A binder for this site on a bacterial globin had to match a largely helical surface where aromatic and aliphatic side chains lie among acids, bases and other polar groups. The chemical problem was to cover the oily parts without leaving buried polar groups short of partners.

Target sequence: MNRQDLLETARALPAFSAAAAQEYADQRELLVASLNQIMLQRVDLDQLVGAGNHAMMQDNHHNHARFVESLLRHYDAEVLVDTVLWVFRAYRAHGFHLSYWPAQLNAWVTVLERQLSPPAFAAIYPLYHWFIVHIPAFVALTDASVDGA

Starting minibinder, 74 residues: MTKEERLEEVEITLIKYVPARDMAKSILKYVDADEESGASGIYSKADLKAIYDFYEKAKKAVDEAEKAKKEIEA

The predicted pose of the binder on its target:
């Protein structure tokens, strides 16, 4: 899958409801706190993020939630794709293991389902499903080094 | 294009790119610390270029939108 194909999948995402976007925005700091708690309690966390990267991981959770909040308010598929590819490249280059992403995104889905209303979760979940199913594409498109880092 | 329409385009640009610029700046803090510590070779030349190019693109979009907003509101 090339970048253009990925962009077309992002353009096919359904419109997000204004009510769901507002609930996510209102809950944003609580959602981040819950995600941080789940991830910081993992016994394998250092294997996922690299020793010394706990602060960078927590910054990622905060930045992720702000970014998703902005997308839910005004969706732009090109901004979504370009930002995700850049994030995958930057974090891999800083030593985050690729298995961090399914772990973190599945934890996000758990937090969102638990803490948002059912209608808000249903409206937002397609974006997180898109993140999860396209992890192989994000990895392939950002693999500028084939040396196995 | 009306003043109101121009302001709306500017606000949409800020909604889209301020979080991207802030995210990039947050990560560049760690990249810059690694470079200062002499940990050369952590980042390939291509990776560094891509990281900085993304930040510069997002920053440029935000700076231009903020300048336009001030000019429209003046």
């Amino acid at each position: 899958m090339n970048r253009q194909d990925l962009l077309e999948t992002a353009r096919a995402l359904p419109a997000f409801s204004a009510a769901a976007a507002q609930e996510y925005a209102d809950q944003r700091e609580l959602l981040v706190a819950s995600l941080n708690q789940i991830m910081l309690q993992r016994v394998d966390l250092d294997q996922l993020v690299g020793a010394g990267n706990h602060a960078m991981m927590q910054d990622n959770h905060h930045n992720h939630a702000r970014f998703v909040e902005s997308l839910l308010r005004h969706y732009d598929a090109e901004v979504l794709v370009d930002t995700v590819l850049w994030v995958f490249r930057a974090y891999r280059a800083h030593g985050f293991h690729l298995s961090y992403w399914p772990a973190q995104l599945n934890a996000w889905v758990t937090v969102l389902e638990r803490q948002l209303s059912p209608p808000a979760f249903a409206a937002i979940y397609p974006l997180y499903h898109w993140f999860i199913v396209h992890i192989p594409a994000f990895v392939a498109l950002t693999d500028a080094s084939v040396d196995g880092a | 294009m009306t003043k109101e329409e121009r302001l709306e385009e500017v606000e949409i640009t800020l909604i889209k790119y301020v979080p991207a610029r802030d995210m990039a700046k947050s990560i560049l803090k760690y990249v810059d610390a690694d470079e200062e510590s002499g940990a050369s070779g952590i980042y390939s030349k291509a990776d560094l270029k891509a990281i900085y190019d993304f930040y510069e693109k997002a920053k440029k979009a935000v700076d231009e939108a903020e300048k336009a907003k001030k000019e429209i509101e003046a």

All structures and shifts in binding were computed, and none was confirmed by measurement. Each design changed the baseline, the best binder so far, and was compared with it.

## Design 1: A24K

The first change was A24K, and predicted binding worsened. In the binder's first helix, lysine lay against the target's Trp86 as alanine had, but neighbouring binder Met23 lost touch with that ring. A long, charged side chain may have crowded this spot.

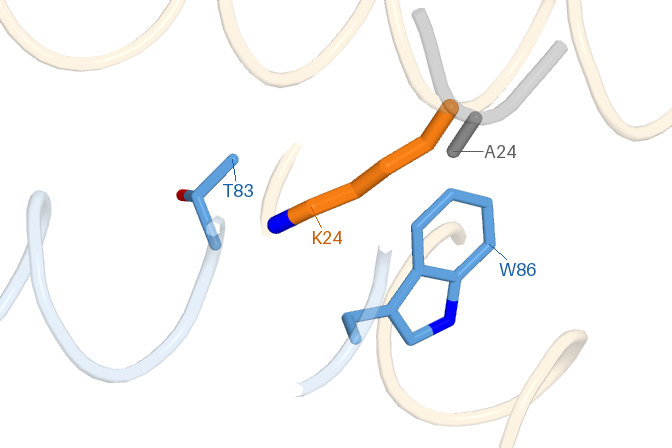
A24K is shown near target Thr83 and Trp86, with the old side chain gray, the new one orange and target residues blue. Dashes in these pictures mark polar contacts in a single prediction; the text goes by what most predictions agree on, which may be fewer bonds.

## Design 2: Y30M

Y30M made for a far worse predicted binder. In the first helix, Tyr30 had rested on the target's Met56, Asp59 and His94 and hydrogen-bonded to Asp59. With methionine, the complex could not be modelled reliably, plausibly because both the ring and its hydroxyl were gone.

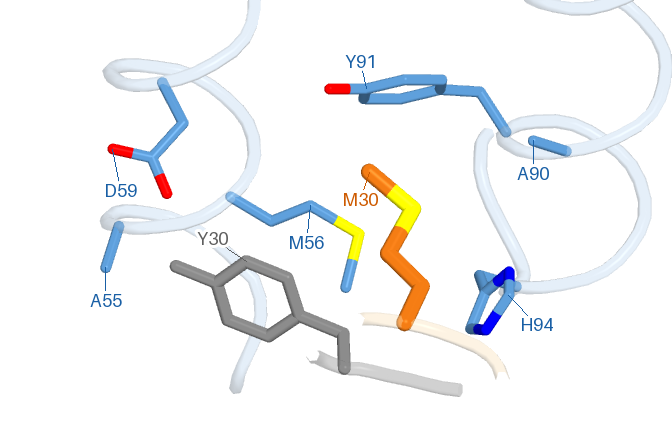
Y30M is shown with target residues including Met56, Asp59 and His94.

## Design 3: D22M and Y43L

The sequence containing D22M and Y43L was predicted to bind more loosely. Binder Met22 still touched the target's Arg66 but could not form aspartate's salt bridge. In the binder's loop, Leu43 kept tyrosine's contact with target Ala93 and lost the one with His94. Either loss could have mattered.

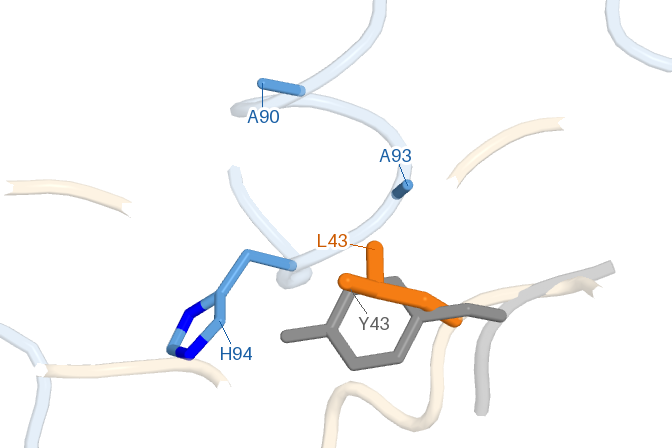
Y43L is shown beside target Ala90, Ala93 and His94.

## Design 4: F54L

F54L rendered the binder less potent in the prediction. From the second helix, Phe54 had spanned the target's Asp82, Thr83 and Trp86, whereas leucine reached only Trp86. Hydrophobic character alone apparently could not replace the broad ring.

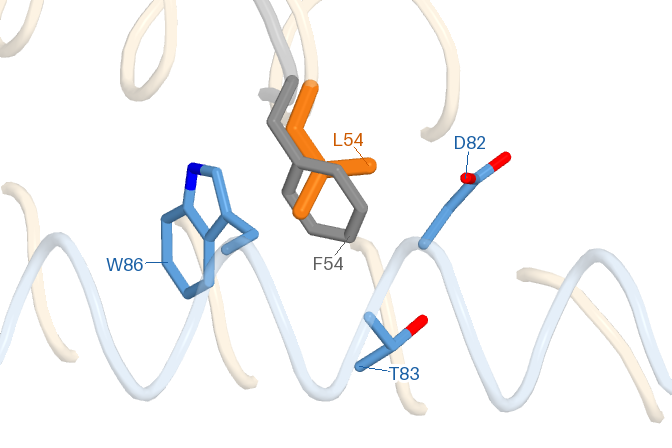
F54L is shown facing target Asp82, Thr83 and Trp86.

## Design 5: F54I

With F54I applied, computed binding was reduced. Isoleucine also met the target's Trp86 while missing Asp82 and Thr83. It branches closer to the backbone than leucine, but that different shape recovered none of phenylalanine's reach.

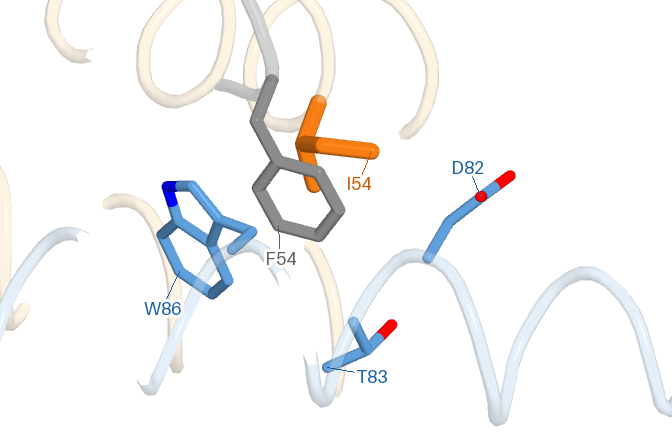
F54I is shown with target Asp82, Thr83 and Trp86.

## Design 6: I15N

Next came I15N, and predicted binding held about level. In the first helix, Ile15 had leaned on the target's Ser70 and Arg73. Asparagine touched target Ser70 and His74 and hydrogen-bonded to Arg73 and the Ser70 backbone. Polar bonds seemed a fair trade for oily contact here, but without a gain, Ile15 stayed.

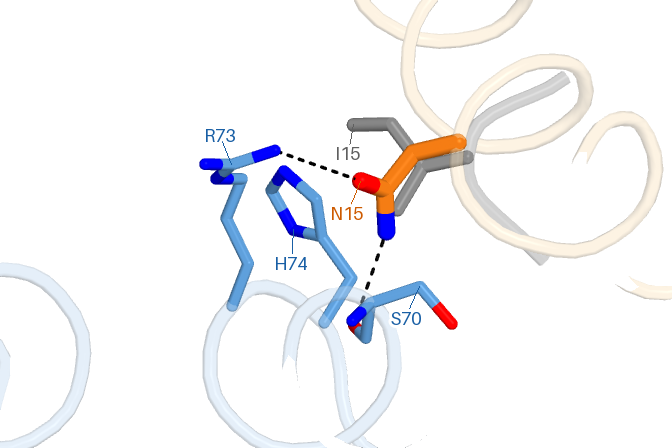
I15N is shown near target Ser70, Arg73 and His74.

## Design 7: D22N and S26N

Together, D22N and S26N made for a worse modelled binder. Neutral Asn22 lost the salt bridge to the target's Arg66 and found no lasting partner. Binder Asn26 preserved serine's hydrogen bond to target Asn63 and added contact with Asp59. The missing charge was the likelier cause, although neither change was tried alone.

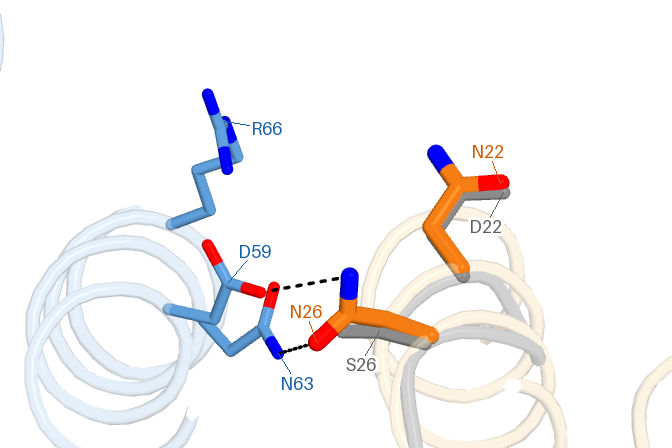
S26N and D22N are shown with target Asp59, Asn63 and Arg66.

## Design 8: P19Q and Y30V

The sequence carrying P19Q and Y30V was expected to bind far more loosely, and no trustworthy bound arrangement emerged. Binder Pro19 had sat against target Ser70, while Tyr30 had supplied a ring and a hydrogen bond that valine lacks. The result echoed Y30M, though replacing proline may have contributed.

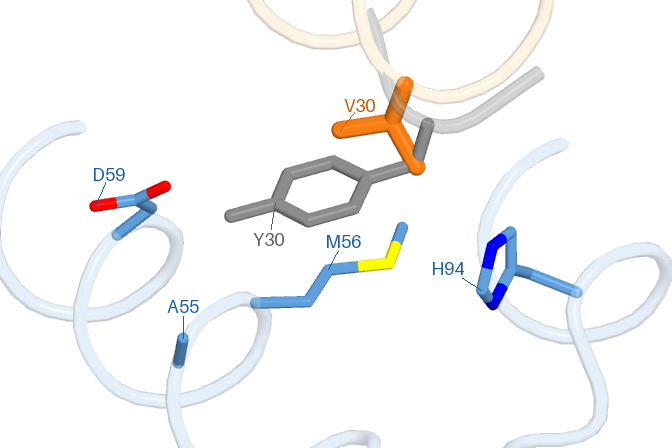
Y30V is shown among target Ala55, Met56, Asp59 and His94.

## Design 9: F54T

F54T left the binder far less potent in the calculation, with no dependable placement on the target. Small, polar threonine probably covered even less of the target's Asp82, Thr83 and Trp86 than leucine or isoleucine had. The starting sequence remained the baseline.

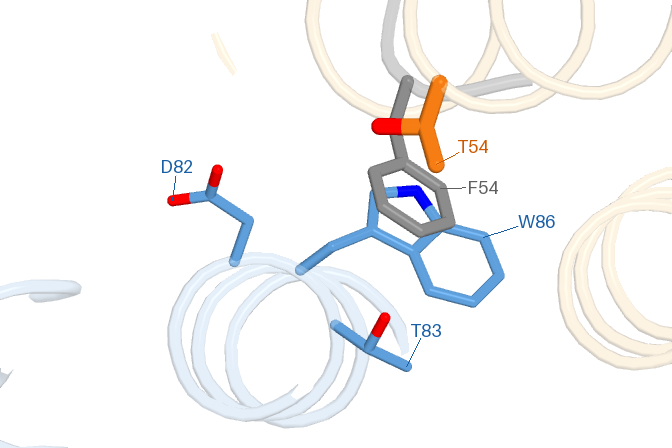
F54T is shown opposite target Asp82, Thr83 and Trp86.

## Design 10: I27V

With I27V applied, predicted binding was greatly enhanced. In the first helix, valine retained isoleucine's contacts with the target's Trp86 and Tyr91 and also met Met56. Being one carbon smaller, it may have let the helix settle more closely into this hydrophobic patch. I27V entered the baseline.

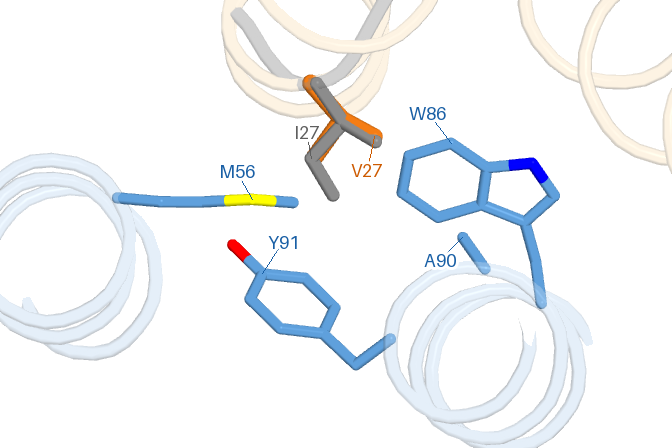
I27V is shown with target Met56, Trp86, Ala90 and Tyr91.

## Design 11: M23Q

Here the change was M23Q, and computed binding roughly held. Binder Met23 had touched the target's Asn63, Phe67, Thr83 and Trp86, while glutamine, similar in length but polar, kept only Asn63 and Trp86. The contacts did not explain why this cost so little. Met23 was retained.

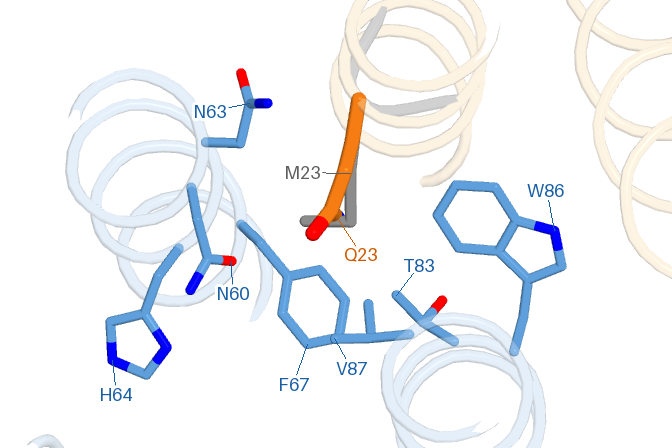
M23Q is shown with target residues including Asn63, Phe67, Thr83 and Trp86.

## Design 12: A20V

A20V made for a better predicted binder. In the first helix, alanine had only grazed the target's Thr83, whereas valine rested against Phe67. Binder Lys16 also gained contact with target His74. The larger hydrophobic group probably filled spare room beside the aromatic ring, and A20V joined I27V in the baseline.

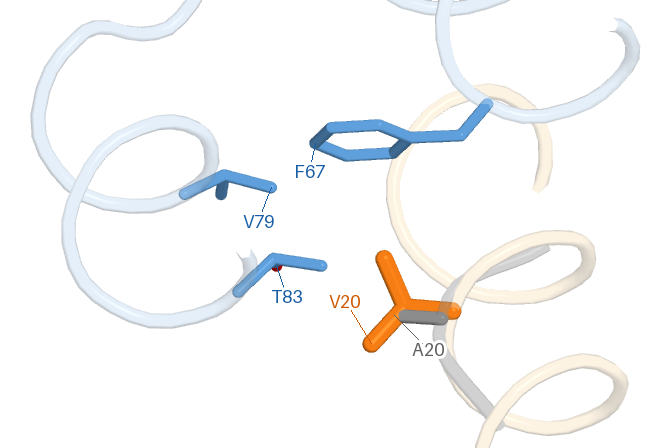
A20V is shown near target Phe67, Val79 and Thr83.

## Design 13: E56K and D63E

The sequence containing E56K and D63E bound about as tightly in the model. Neither position in the binder's second helix engaged the target consistently, before or after, which may explain why even a charge reversal was tolerated. Neither change was kept.

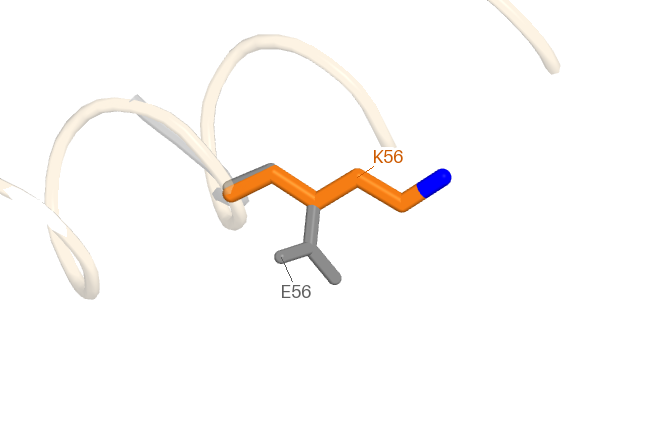
E56K is shown with no target residue close enough to draw.

## Design 14: K29L

K29L left predicted potency about the same. Leucine gave up lysine's salt bridge to the target's Asp59, while binder Val27 regained a contact with target Met56 that came and went between models. The bridge may have been worth little, as is common for ion pairs exposed to water. Lys29 stayed.

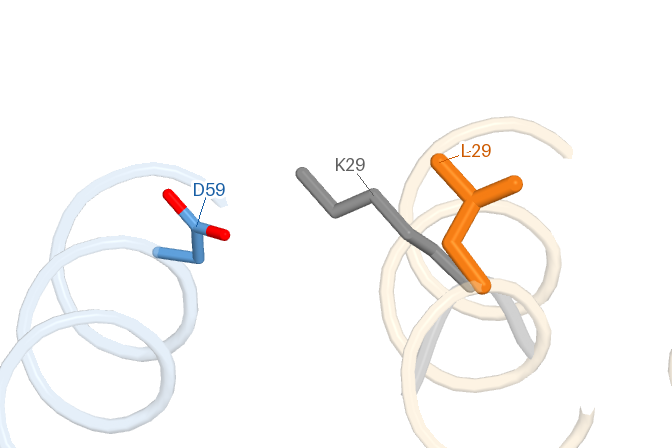
K29L is shown beside target Asp59.

## Design 15: E9A and E73L

With E9A and E73L applied, modelled binding was essentially maintained. These glutamates, one in each binder helix, had no stable partner on the target, and neither did their replacements. The baseline did not change.

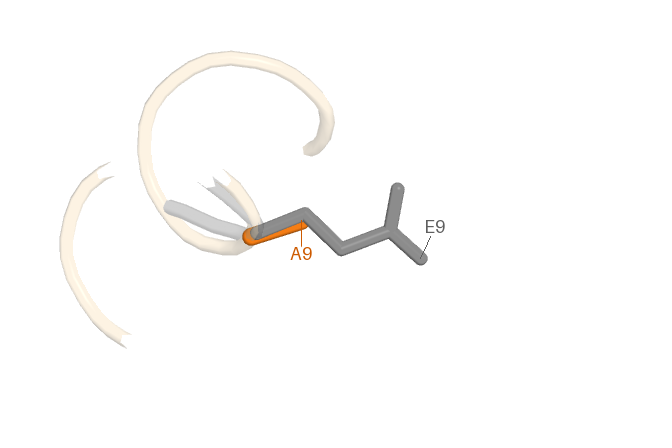
E9A is shown without target residues, none being near enough.

## Design 16: A24I and S26L

This design paired A24I with S26L, and predicted binding worsened. Binder Ile24 still met target Trp86, while Leu26 traded serine's hydrogen bond to target Asn63 for contact with Asp59. Binder Met23 gained a backbone hydrogen bond to Asn63 but left Trp86, and the target's Arg66 lost both its contact with binder Pro19 and its salt bridge with Asp22. The added bulk may have displaced the first helix.

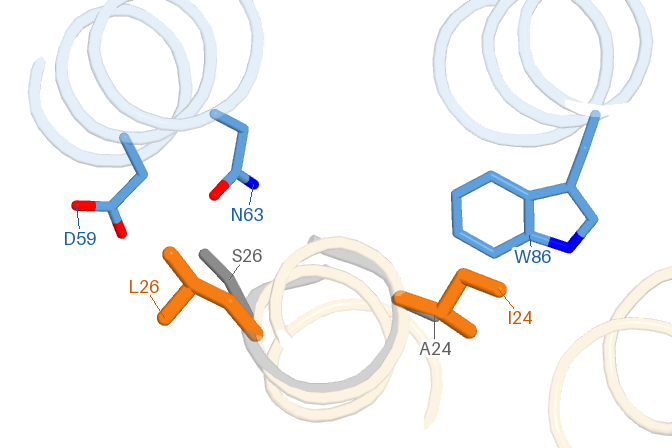
S26L and A24I are shown with target Asp59, Asn63 and Trp86.

## Design 17: L28V and E35I

L28V with E35I made for a better computed binder. Neither first-helix position held a lasting target contact, before or after. Elsewhere, binder Val27 met target Met56 again and binder Ala50 gained a backbone hydrogen bond to target Trp86, while binder Met23 left that ring and Lys29 lost its bridge to target Asp59. The benefit was presumably indirect and could not be assigned to either change. Both entered the baseline.

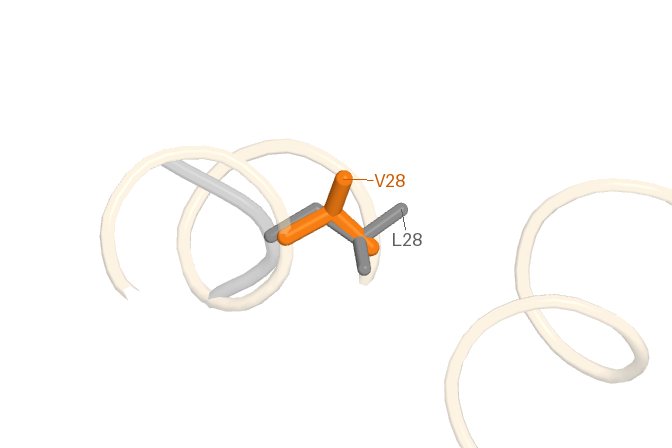
L28V is shown with no target residue in drawing range.

## Design 18: I51L and F54V

The sequence bearing I51L and F54V was predicted to bind far more loosely. In the second helix, Leu51 touched the target's Trp86 and Ala90 but lost isoleucine's backbone hydrogen bond to Trp86. Binder Val54 reached only Trp86, and renewed contact between binder Met23 and that ring did not compensate. Removing phenylalanine probably hurt again, though its share was uncertain.

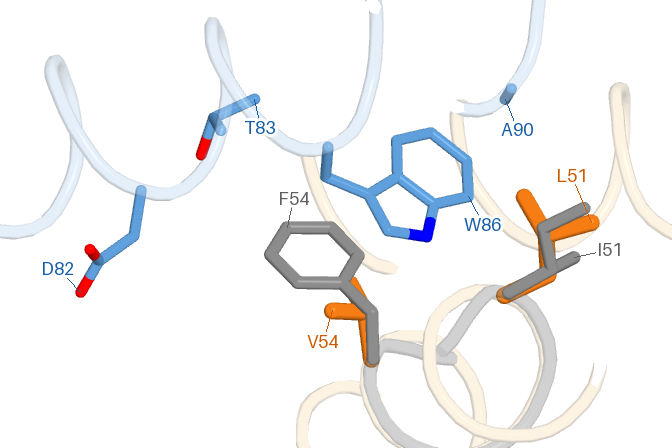
I51L and F54V are shown with target Asp82, Thr83, Trp86 and Ala90.

## Design 19: F54I

Applied to the updated baseline, F54I again lowered predicted potency. Isoleucine kept target Trp86 but lost Asp82 and Thr83, although binder Met23 returned to Trp86. Gains elsewhere had apparently not made the phenyl ring dispensable.

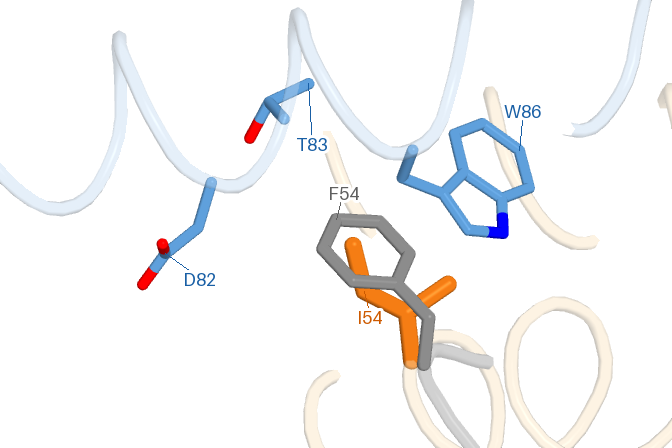
F54I is shown next to target Asp82, Thr83 and Trp86.

## What the predictions favored

The best design carried A20V, I27V, L28V and E35I, and its predicted binding was far better than that of the start.

Final sequence: MTKEERLEEVEITLIKYVPVRDMAKSVVKYVDADIESGASGIYSKADLKAIYDFYEKAKKAVDEAEKAKKEIEA

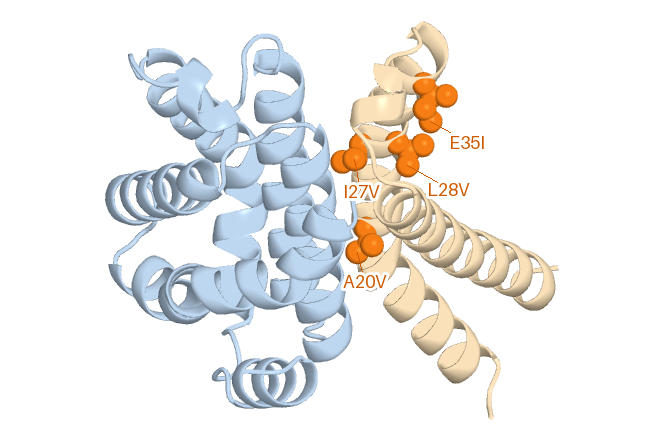
The whole final complex is shown with the target pale blue, the binder pale orange and side chains that differ from the start as orange spheres.

The predictions favored two aromatic anchors on the binder: Phe54 across the target's Asp82, Thr83 and Trp86, and Tyr30 against target Met56 and His94 with a hydrogen bond to Asp59. They also favored compact hydrophobic groups, with valine at binder position 27 against target Met56, Trp86 and Tyr91, and valine at 20 against target Phe67. Val28 and Ile35 helped as a pair from outside the binder's contact surface.

Paired changes gave weaker support for keeping an acid at binder position 22 for target Arg66, a small hydrogen-bonding residue at 26 for Asn63, tyrosine at 43 for His94 and isoleucine at 51 near Trp86. Binder positions 15, 23 and 29 tolerated the alternatives tried. The models argued against smaller, nonaromatic side chains at 30 or 54, and against added bulk at 24, where alanine already met the target's Trp86.